This site asks a binder to solve two chemical problems at once: to cover a stretch of β-strands where small polar side chains lie among valines, and to accommodate a neighbouring loop and helix that mix acidic and basic residues. The target is a CGCGG family rSAM-modified RiPP protein from Halobacteria, possibly a single domain of it, and the binder is a nanobody. Every structure and outcome described here is computed, and none is measured.

Target sequence: MSTRDQQSDTERTAASETDESLPSFLDGDHDASWSANLERERYADDRETLIEHALAAIGRTDADYHVNLVTHPNHGTPEEYLEAPIHDHYPDAEASVVDQCGCGGYVYRVQQ

Starting nanobody: EVQLVESGGGVVQPGGSLRLSCAASGFDDSILQTYWYRQAAGIERELIASIDKFGDINYVDSVKGRFTISRDNSENTMYLQMNSLRAEDTGLYYCAAELLDEEDDDEPYWGQGTLVTVSS

Predicted structure:
């Protein structure tokens, strides 16, 4: 993860006021279906950043494919806090919960 | 103690095939994603293939159509079938695993690597 962040970090951090290091899954575009790990500890008490990175992950996904947003259980079901922002930014996207891990986190699959 | 052990590397002629294995042990948490990386001498290691717990598979362009990643559902073992090998595929091949519920240190778990040499 951290070995791939260096180029993206340099390019993206210049102007952001609340920017933390971007996760490596955001340093490129995806032309196949993939998973974005939003269950990491950095998201446990930071719903705003989880939402921001979720929206970025969707935007980096080719329209023919989906992204699995693996969300942190601290925030409840993803429909409660992700559905509206996703619809606002990506009106054509379809989203659904497709799994729940044993730790209580949800897998919210999104396809534009 | 979490361990990833690669095997299956060796010396092979151009156009040949090898199958690499990555056996995982000691994991208390679910593996979200597993990766293959390679590192040629003098350059940074390169992600070449990945598979997530949902079966989504990704390859870099240089290996598409030649390499196939797979996973044994009953074992914590991932494979990389490498066909049509070329001299530029020479390098040390690592597997790596990202777990759910990791502490905020963000580093994946790494194996020690297995050497693949493609030479005539």
């Amino acid at each position: 993860m951290s070995t791939r962040d260096q180029q993206s970090d340099t390019e993206r951090t210049a102007a952001s006021e609340t920017d933390e290091s971007l996760p490596s899954f955001l340093d490129g575009d995806h032309d196949a279906s993939w998973s974005a790990n939003l269950e990491r500890e950095r998201y446990a008490d930071d719903r705003e950043t989880l939402i921001e990175h979720a929206l970025a992950a969707i935007g980096r996904t080719d329209a023919d494919y989906h992204v699995n947003l693996v969300t942190h259980p601290n925030h409840g079901t993803p429909e409660e806090y992700l559905e509206a922002p996703i619809h606002d930014h990506y009106p054509d996207a379809e989203a659904s919960v497709v799994d729940q891990c044993g730790c209580g986190g949800y897998v919210y699959r999104v396809q534009q | 103690e979490v361990q990833l052990v690669e095997s299956g590397g060796g010396v092979v002629q151009p156009g040949g095939s090898l199958r690499l294995s990555c056996a995982a042990s000691g994991f208390d948490d679910s593996i979200l994603q597993t990766y293959w990386y390679r590192q040629a001498a003098g350059i940074e290691r390169e992600l070449i293939a990945s598979i997530d717990k949902f079966g989504d598979i990704n390859y870099v362009d240089s290996v598409k159509g030649r390499f196939t990643i797979s996973r044994d559902n009953s074992e914590n073992t991932m494979y990389l079938q490498m066909n049509s090998l070329r001299a530029e595929d020479t390098g040390l091949y690592y597997c790596a695993a990202e777990l759910l519920d990791e502490e905020d240190d963000d580093e994946p778990y790494w194996g020690q690597g297995t050497l693949v040499t493609v030479s005539s």

In the starting model, CDR1 and CDR2 lie against the target strands around S35, N37 and N68, while the acidic CDR3 meets target residues E39 to R42. Each variant is compared with the reference, the best design up to that point. Mutations always refer to the binder.

## Round 1: Q33N and D105P

Q33 in CDR1 hydrogen-bonds to the backbone of target S35, while D105 in CDR3 has no stable partner. Together, Q33N and D105P are predicted to leave binding about the same, and the reference stands.

The shorter amide keeps the S35 bond, and the P105 backbone bonds to target R40. Binder D106 gains contacts with target P23 and S24, but binder N58 loses its bond to target S33, so gains and losses may cancel.

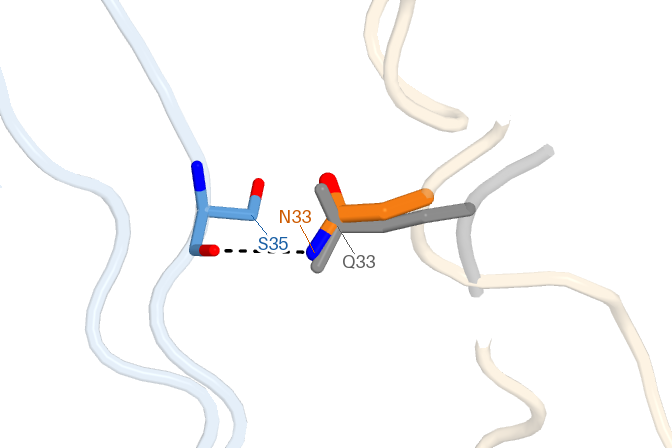
Q33N beside target S35, with the old side chain in gray, the new one in orange and the target in blue. Throughout, dashed lines are the polar contacts of just the one model drawn; a bond that most other predictions lack is treated as absent in the text.

## Round 2: D56N

D56 in CDR2 rests against target S33 and hydrogen-bonds to target N68. Predicted affinity for the D56N variant goes down, and it is set aside.

The variant cannot be placed reliably on the target. Asparagine is nearly the same size as aspartate, which suggests that the charge or the second accepting oxygen matters.

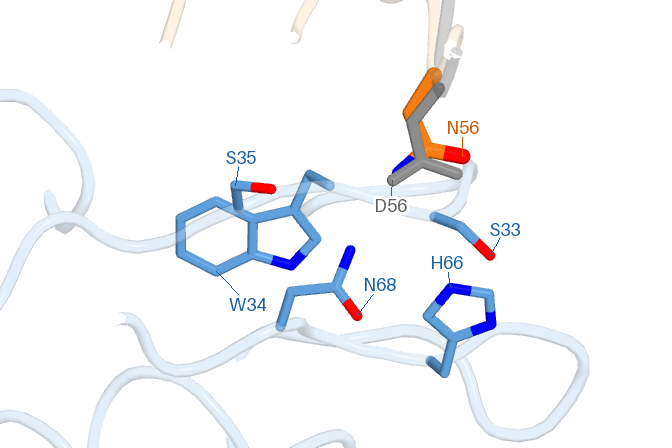
D56N with target S33, W34, S35, H66 and N68.

## Round 3: F54Y and D106E

F54 in CDR2 lies against target N68 and V107, and D106 in CDR3 contacts target R40, partly through a backbone hydrogen bond. Per the model, F54Y with D106E probably does not alter affinity, so neither is kept.

In a shifted pose, Y54 retains target V107 and hydrogen-bonds to target D99, which also forms a salt bridge with binder K53. E106 loses its hold on R40, possibly offsetting these gains.

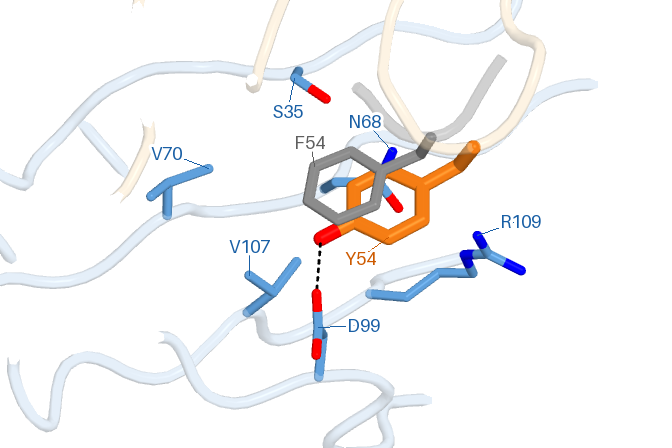
F54Y among target residues including N68, D99 and V107.

## Round 4: E107D

E107 in CDR3 only grazes target R40. Judged against the reference, E107D confers no appreciable change in predicted binding and is not retained.

D107 has no lasting contact. Binder K53 and F54 pick up target D99 while binder Q33 loses its bond to target S35, apparently an even exchange.

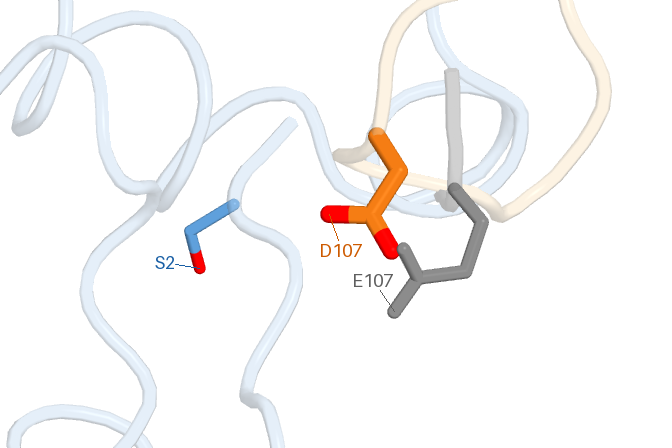
E107D with target S2.

## Round 5: F54E

Consider F54E, which puts a carboxylate in place of the ring that covers target N68 and V107. It is predicted to hurt binding severely and is dropped.

No dependable pose emerges. Glutamate probably gives up nonpolar packing while bringing a negative charge near target D99.

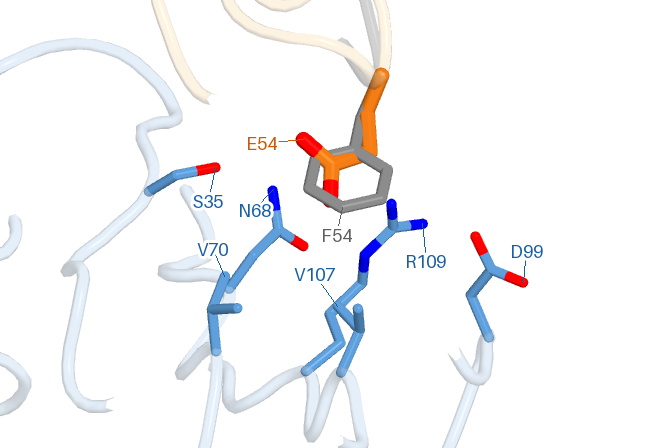
F54E laid onto the earlier design's pose, near target N68, D99, V107 and R109.

## Round 6: F54T

F54T replaces the same ring, on target N68 and V107, with a small, neutral, branched side chain. Predicted affinity falls sharply, and F54 stays.

The binding geometry is again unresolved. Because threonine is uncharged, the loss of the large nonpolar surface seems sufficient to do the damage.

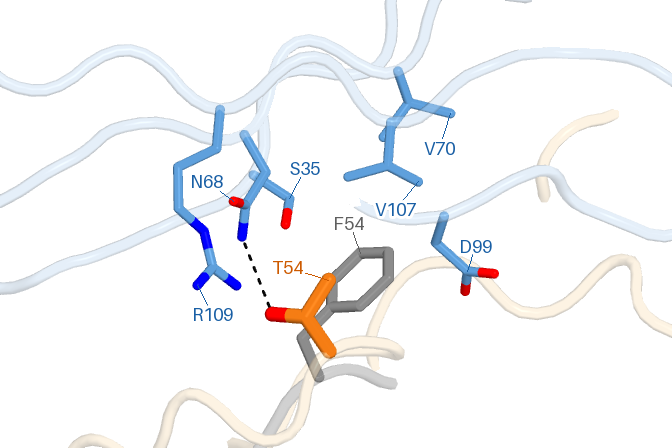
F54T with nearby target residues, including N68, V70 and V107.

## Round 7: F54M and D101I

F54M changes the ring on target N68 and V107, while D101I removes a CDR3 acid that touches target C103 and sits near the like-charged target E39. According to the model, the pair probably lowers affinity, and it is not adopted.

M54 and I101 keep their predecessors' packing partners and the charge conflict disappears, but binder Q33 loses its bond to target S35. A flexible methionine may substitute poorly for a flat ring, although the two mutations cannot be separated.

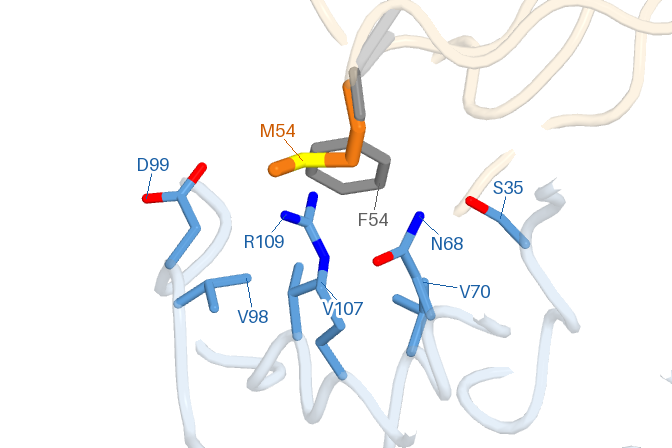
F54M among target residues including S35, N68 and V107.

## Round 8: Q33Y

Q33Y places an aromatic residue where glutamine hydrogen-bonds to the backbone of target S35. Relative to the reference, it confers greatly improved predicted binding, and this variant becomes the new reference.

Y33 keeps a bond to that backbone and also packs against S35. The pose shifts, and binder N58 gives up its bond to target S33. The likely advantage is that a rigid ring covers more of the strand while still offering a polar group, a combination that neither glutamine nor asparagine supplies.

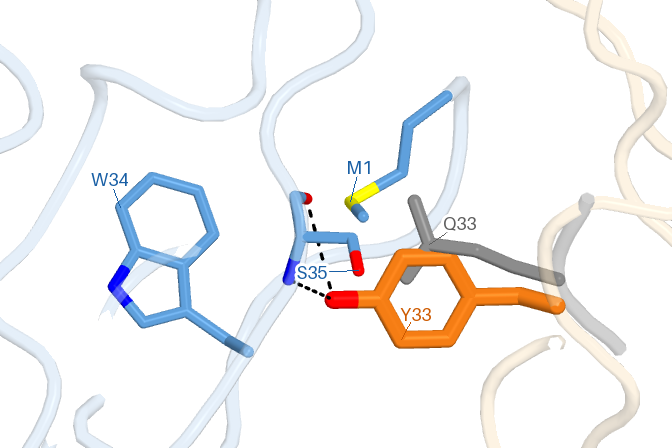
Q33Y with target M1, W34 and S35.

## Round 9: D29S

Take D29S, which removes a CDR1 charge in marginal contact with target G102. It is not expected to change binding, and the Q33Y design remains the reference.

S29 makes no persistent contact, as suits a peripheral position. The pose moves and the backbone of binder L99 loses its bond to target N37, at no evident cost.

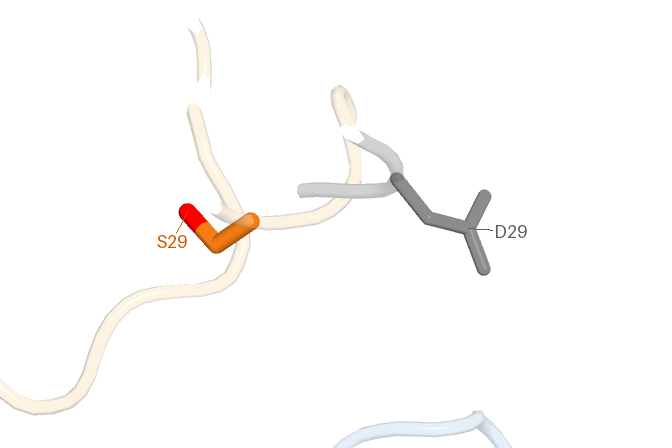
D29S, with the old binder laid onto the new pose and no target residue close enough to draw.

## Round 10: I57S

I57 in CDR2 brushes target A32. Predicted affinity for the I57S variant stays about the same, and the reference is unchanged.

S57 touches A32 just as lightly, and in a shifted pose binder D104 bonds to the backbone of target R42. The bulk of isoleucine appears to contribute little here.

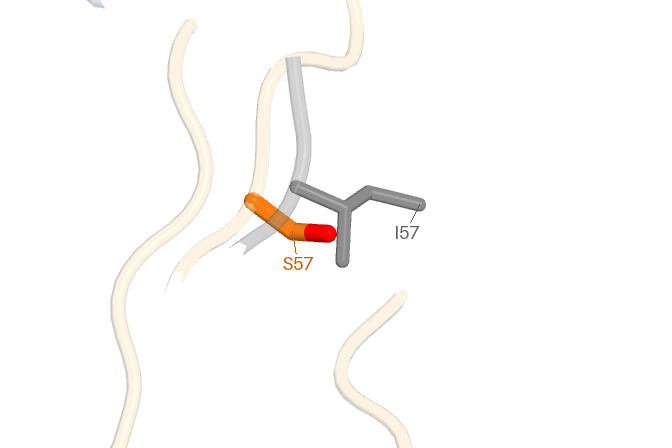
I57S, with no target residue near enough to be shown.

## Round 11: D101G and P108L

In the current reference, neither D101 nor P108 in CDR3 holds a steady contact with the target. Per the model, D101G with P108L probably boosts affinity, and both join Q33Y in the reference.

The pose shifts, but G101 only skims target E39 and L108 has no stable partner, so direct contacts do not explain the gain. Removing an acid near E39 or loosening the loop could help, and neither mutation can be credited alone.

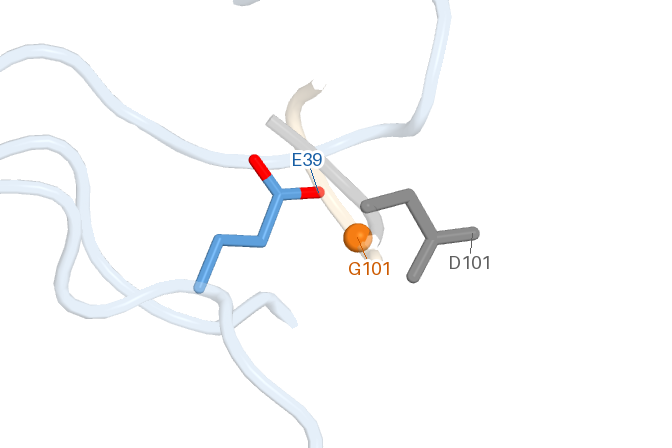
D101G beside target E39.

## Round 12: E107D

E107D now shortens a side chain that has no consistent target contact in the updated CDR3. Judged against this reference, it confers no change in computed binding and is left out.

D107 is likewise unengaged despite a shift in pose, which probably makes the length of this acid unimportant.

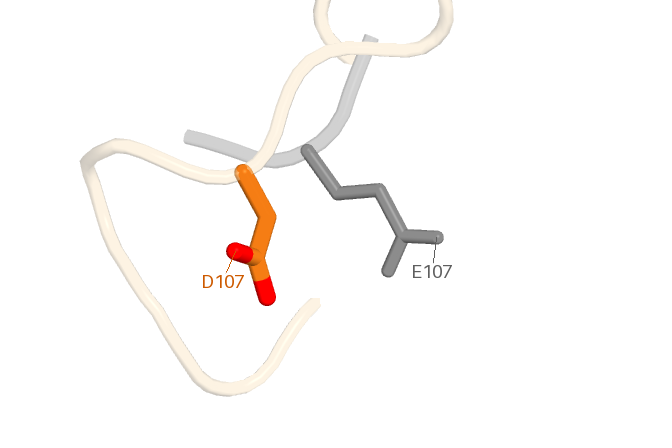
E107D, with no target residue within drawing distance.

## Round 13: E102G

Consider E102G, which strips the side chain from a CDR3 residue whose backbone hydrogen-bonds to the backbone of target E41. It is predicted to help binding and is carried into the reference.

G102 preserves that bond, and the backbone of binder G101 gains one to target R40, although binder D56 loses contact with target W34. Consecutive glycines may let the main chain fit more closely, and removing an acid near E41 may also ease repulsion.

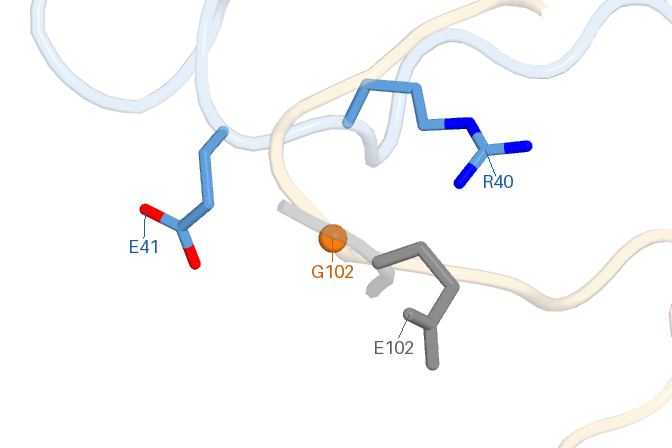
E102G with target R40 and E41.

## Round 14: F54N and G101P

F54 covers target N68 and V107, and G101 bonds through its backbone to target R40. Predicted affinity for the variant carrying F54N and G101P drops steeply, and both are discarded.

The model finds no convincing arrangement. Asparagine lacks the ring's packing surface, while proline restricts the backbone and removes its amide hydrogen, so either or both could be responsible.

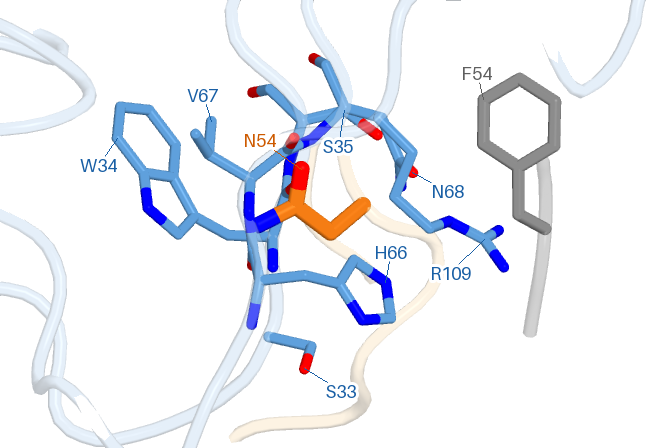
F54N laid onto the earlier design's pose, with target residues including S35, H66, N68 and R109.

## Round 15: D52H and G101R

D52 in CDR2 both touches and hydrogen-bonds to target S35, and the G101 backbone engages target R40. By the model's estimate, D52H with G101R probably lowers affinity by a wide margin, so the reference holds.

There is no reliable pose to inspect. Histidine may crowd S35, and arginine may strain the glycine segment or repel R40, but their individual effects are unknown.

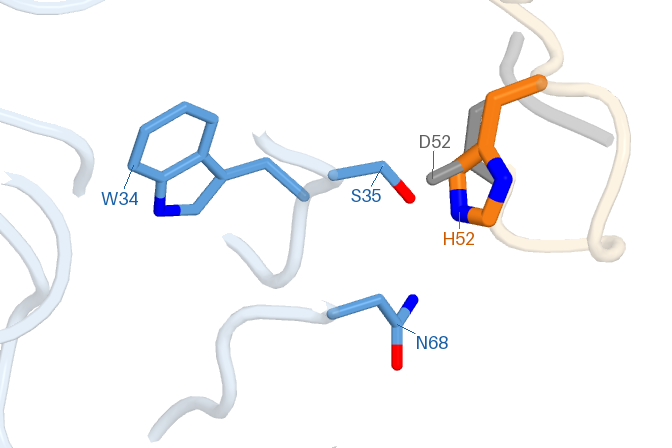
D52H with target W34, S35 and N68.

## Round 16: L32F and K53L

L32 in CDR1 sits on target S35 and N37, and K53 in CDR2 lies against target C101. Compared with the reference, L32F with K53L confers diminished predicted binding, and neither is kept.

F32 additionally reaches target A36 and V70, whereas L53 scarcely meets C101. As the pose shifts, target R40 gains a salt bridge with binder D105 but loses its bond to binder G101. The larger ring may displace the binder, or the lysine may be missed; added contacts alone do not ensure a better fit.

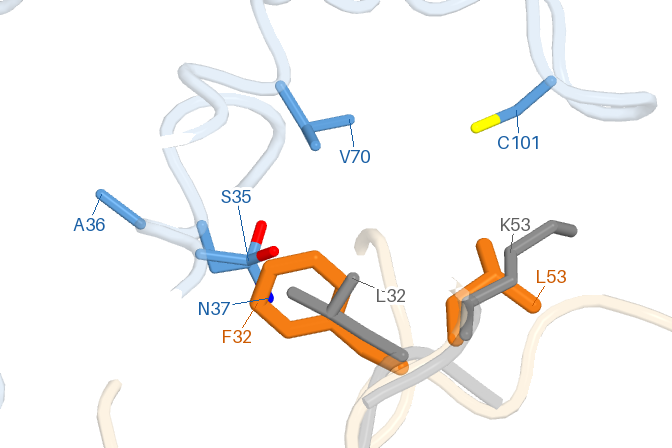
L32F and K53L with target S35, A36, N37, V70 and C101.

## Round 17: L32T

Take L32T, which puts a smaller, more polar residue in place of the leucine on target S35 and N37. It is expected to hurt binding badly, and L32 is retained.

The variant has no well-defined placement. Threonine is plausibly too short and too polar to fill the space that leucine occupies against the strand.

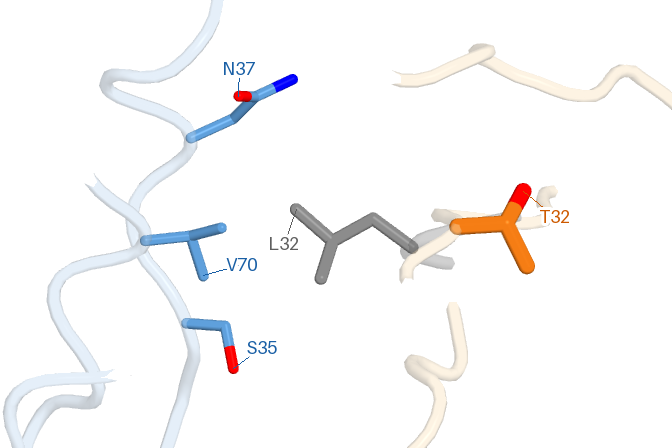
L32T with target S35, N37 and V70.

## Round 18: E107D

In the reference carrying both glycines, E107 makes only glancing contact with target R40. Predicted affinity for the E107D variant stays the same, and E107 remains.

D107 meets R40 just as faintly. Similar results in three backgrounds suggest that either acid serves at this edge of the interface.

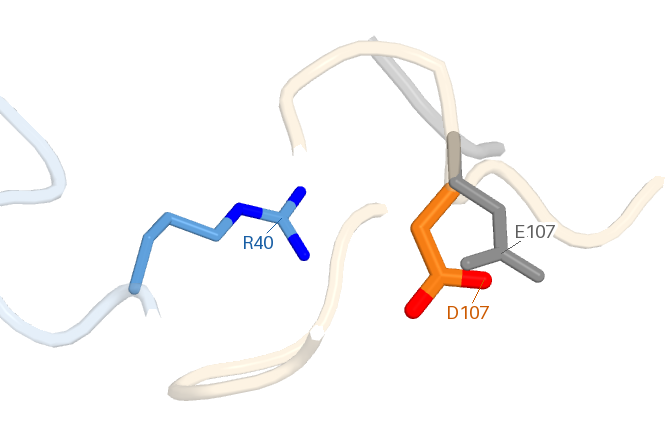
E107D beside target R40.

## Best design and target preferences

The best design is the round 13 variant, which carries Q33Y, D101G, E102G and P108L. Its predicted binding is far better than that of the start, and its interface is modelled with confidence.

Final sequence: EVQLVESGGGVVQPGGSLRLSCAASGFDDSILYTYWYRQAAGIERELIASIDKFGDINYVDSVKGRFTISRDNSENTMYLQMNSLRAEDTGLYYCAAELLGGEDDDELYWGQGTLVTVSS

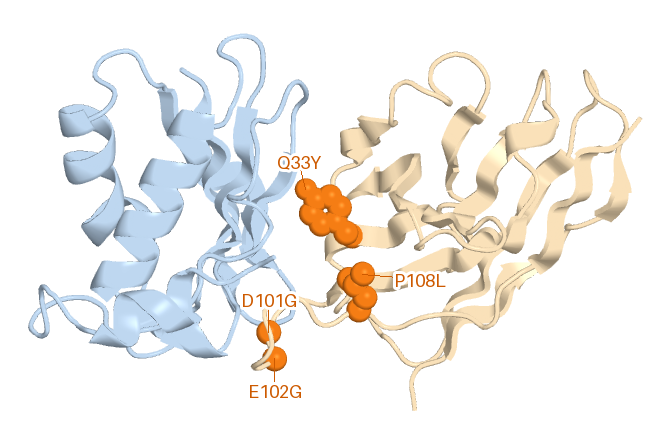
The whole final complex, with the target in pale blue, the binder in pale orange and the side chains that differ from the start as orange spheres.

On the target strands, the predictions favor substantial packing groups alongside well-placed hydrogen bonds. Binder position 33 does best with tyrosine, which both covers target S35 and bonds to its backbone. Position 32 suits leucine against target S35 and N37. Position 54 calls for an aromatic ring on target V107, with phenylalanine retained and tyrosine apparently tolerated. Binder D56 is preferred to its neutral amide opposite target N68, and binder D52 bonds to target S35, although it is never mutated alone.

Along target R40 to R42, the predictions favor a CDR3 that binds largely through its backbone, with glycine at 102 and, less certainly, at 101. In the final model this segment is flanked by binder L100, which packs against target V70, C101 and C103, and binder D105, which forms a salt bridge with target R42.

The mutations tried at binder positions 29, 57 and 107 make little predicted difference. The changes to avoid are small polar or acidic residues at 54, threonine at 32 and asparagine at 56. Histidine at 52 and proline or arginine at 101 also warrant caution, though the evidence against them comes only from paired mutations.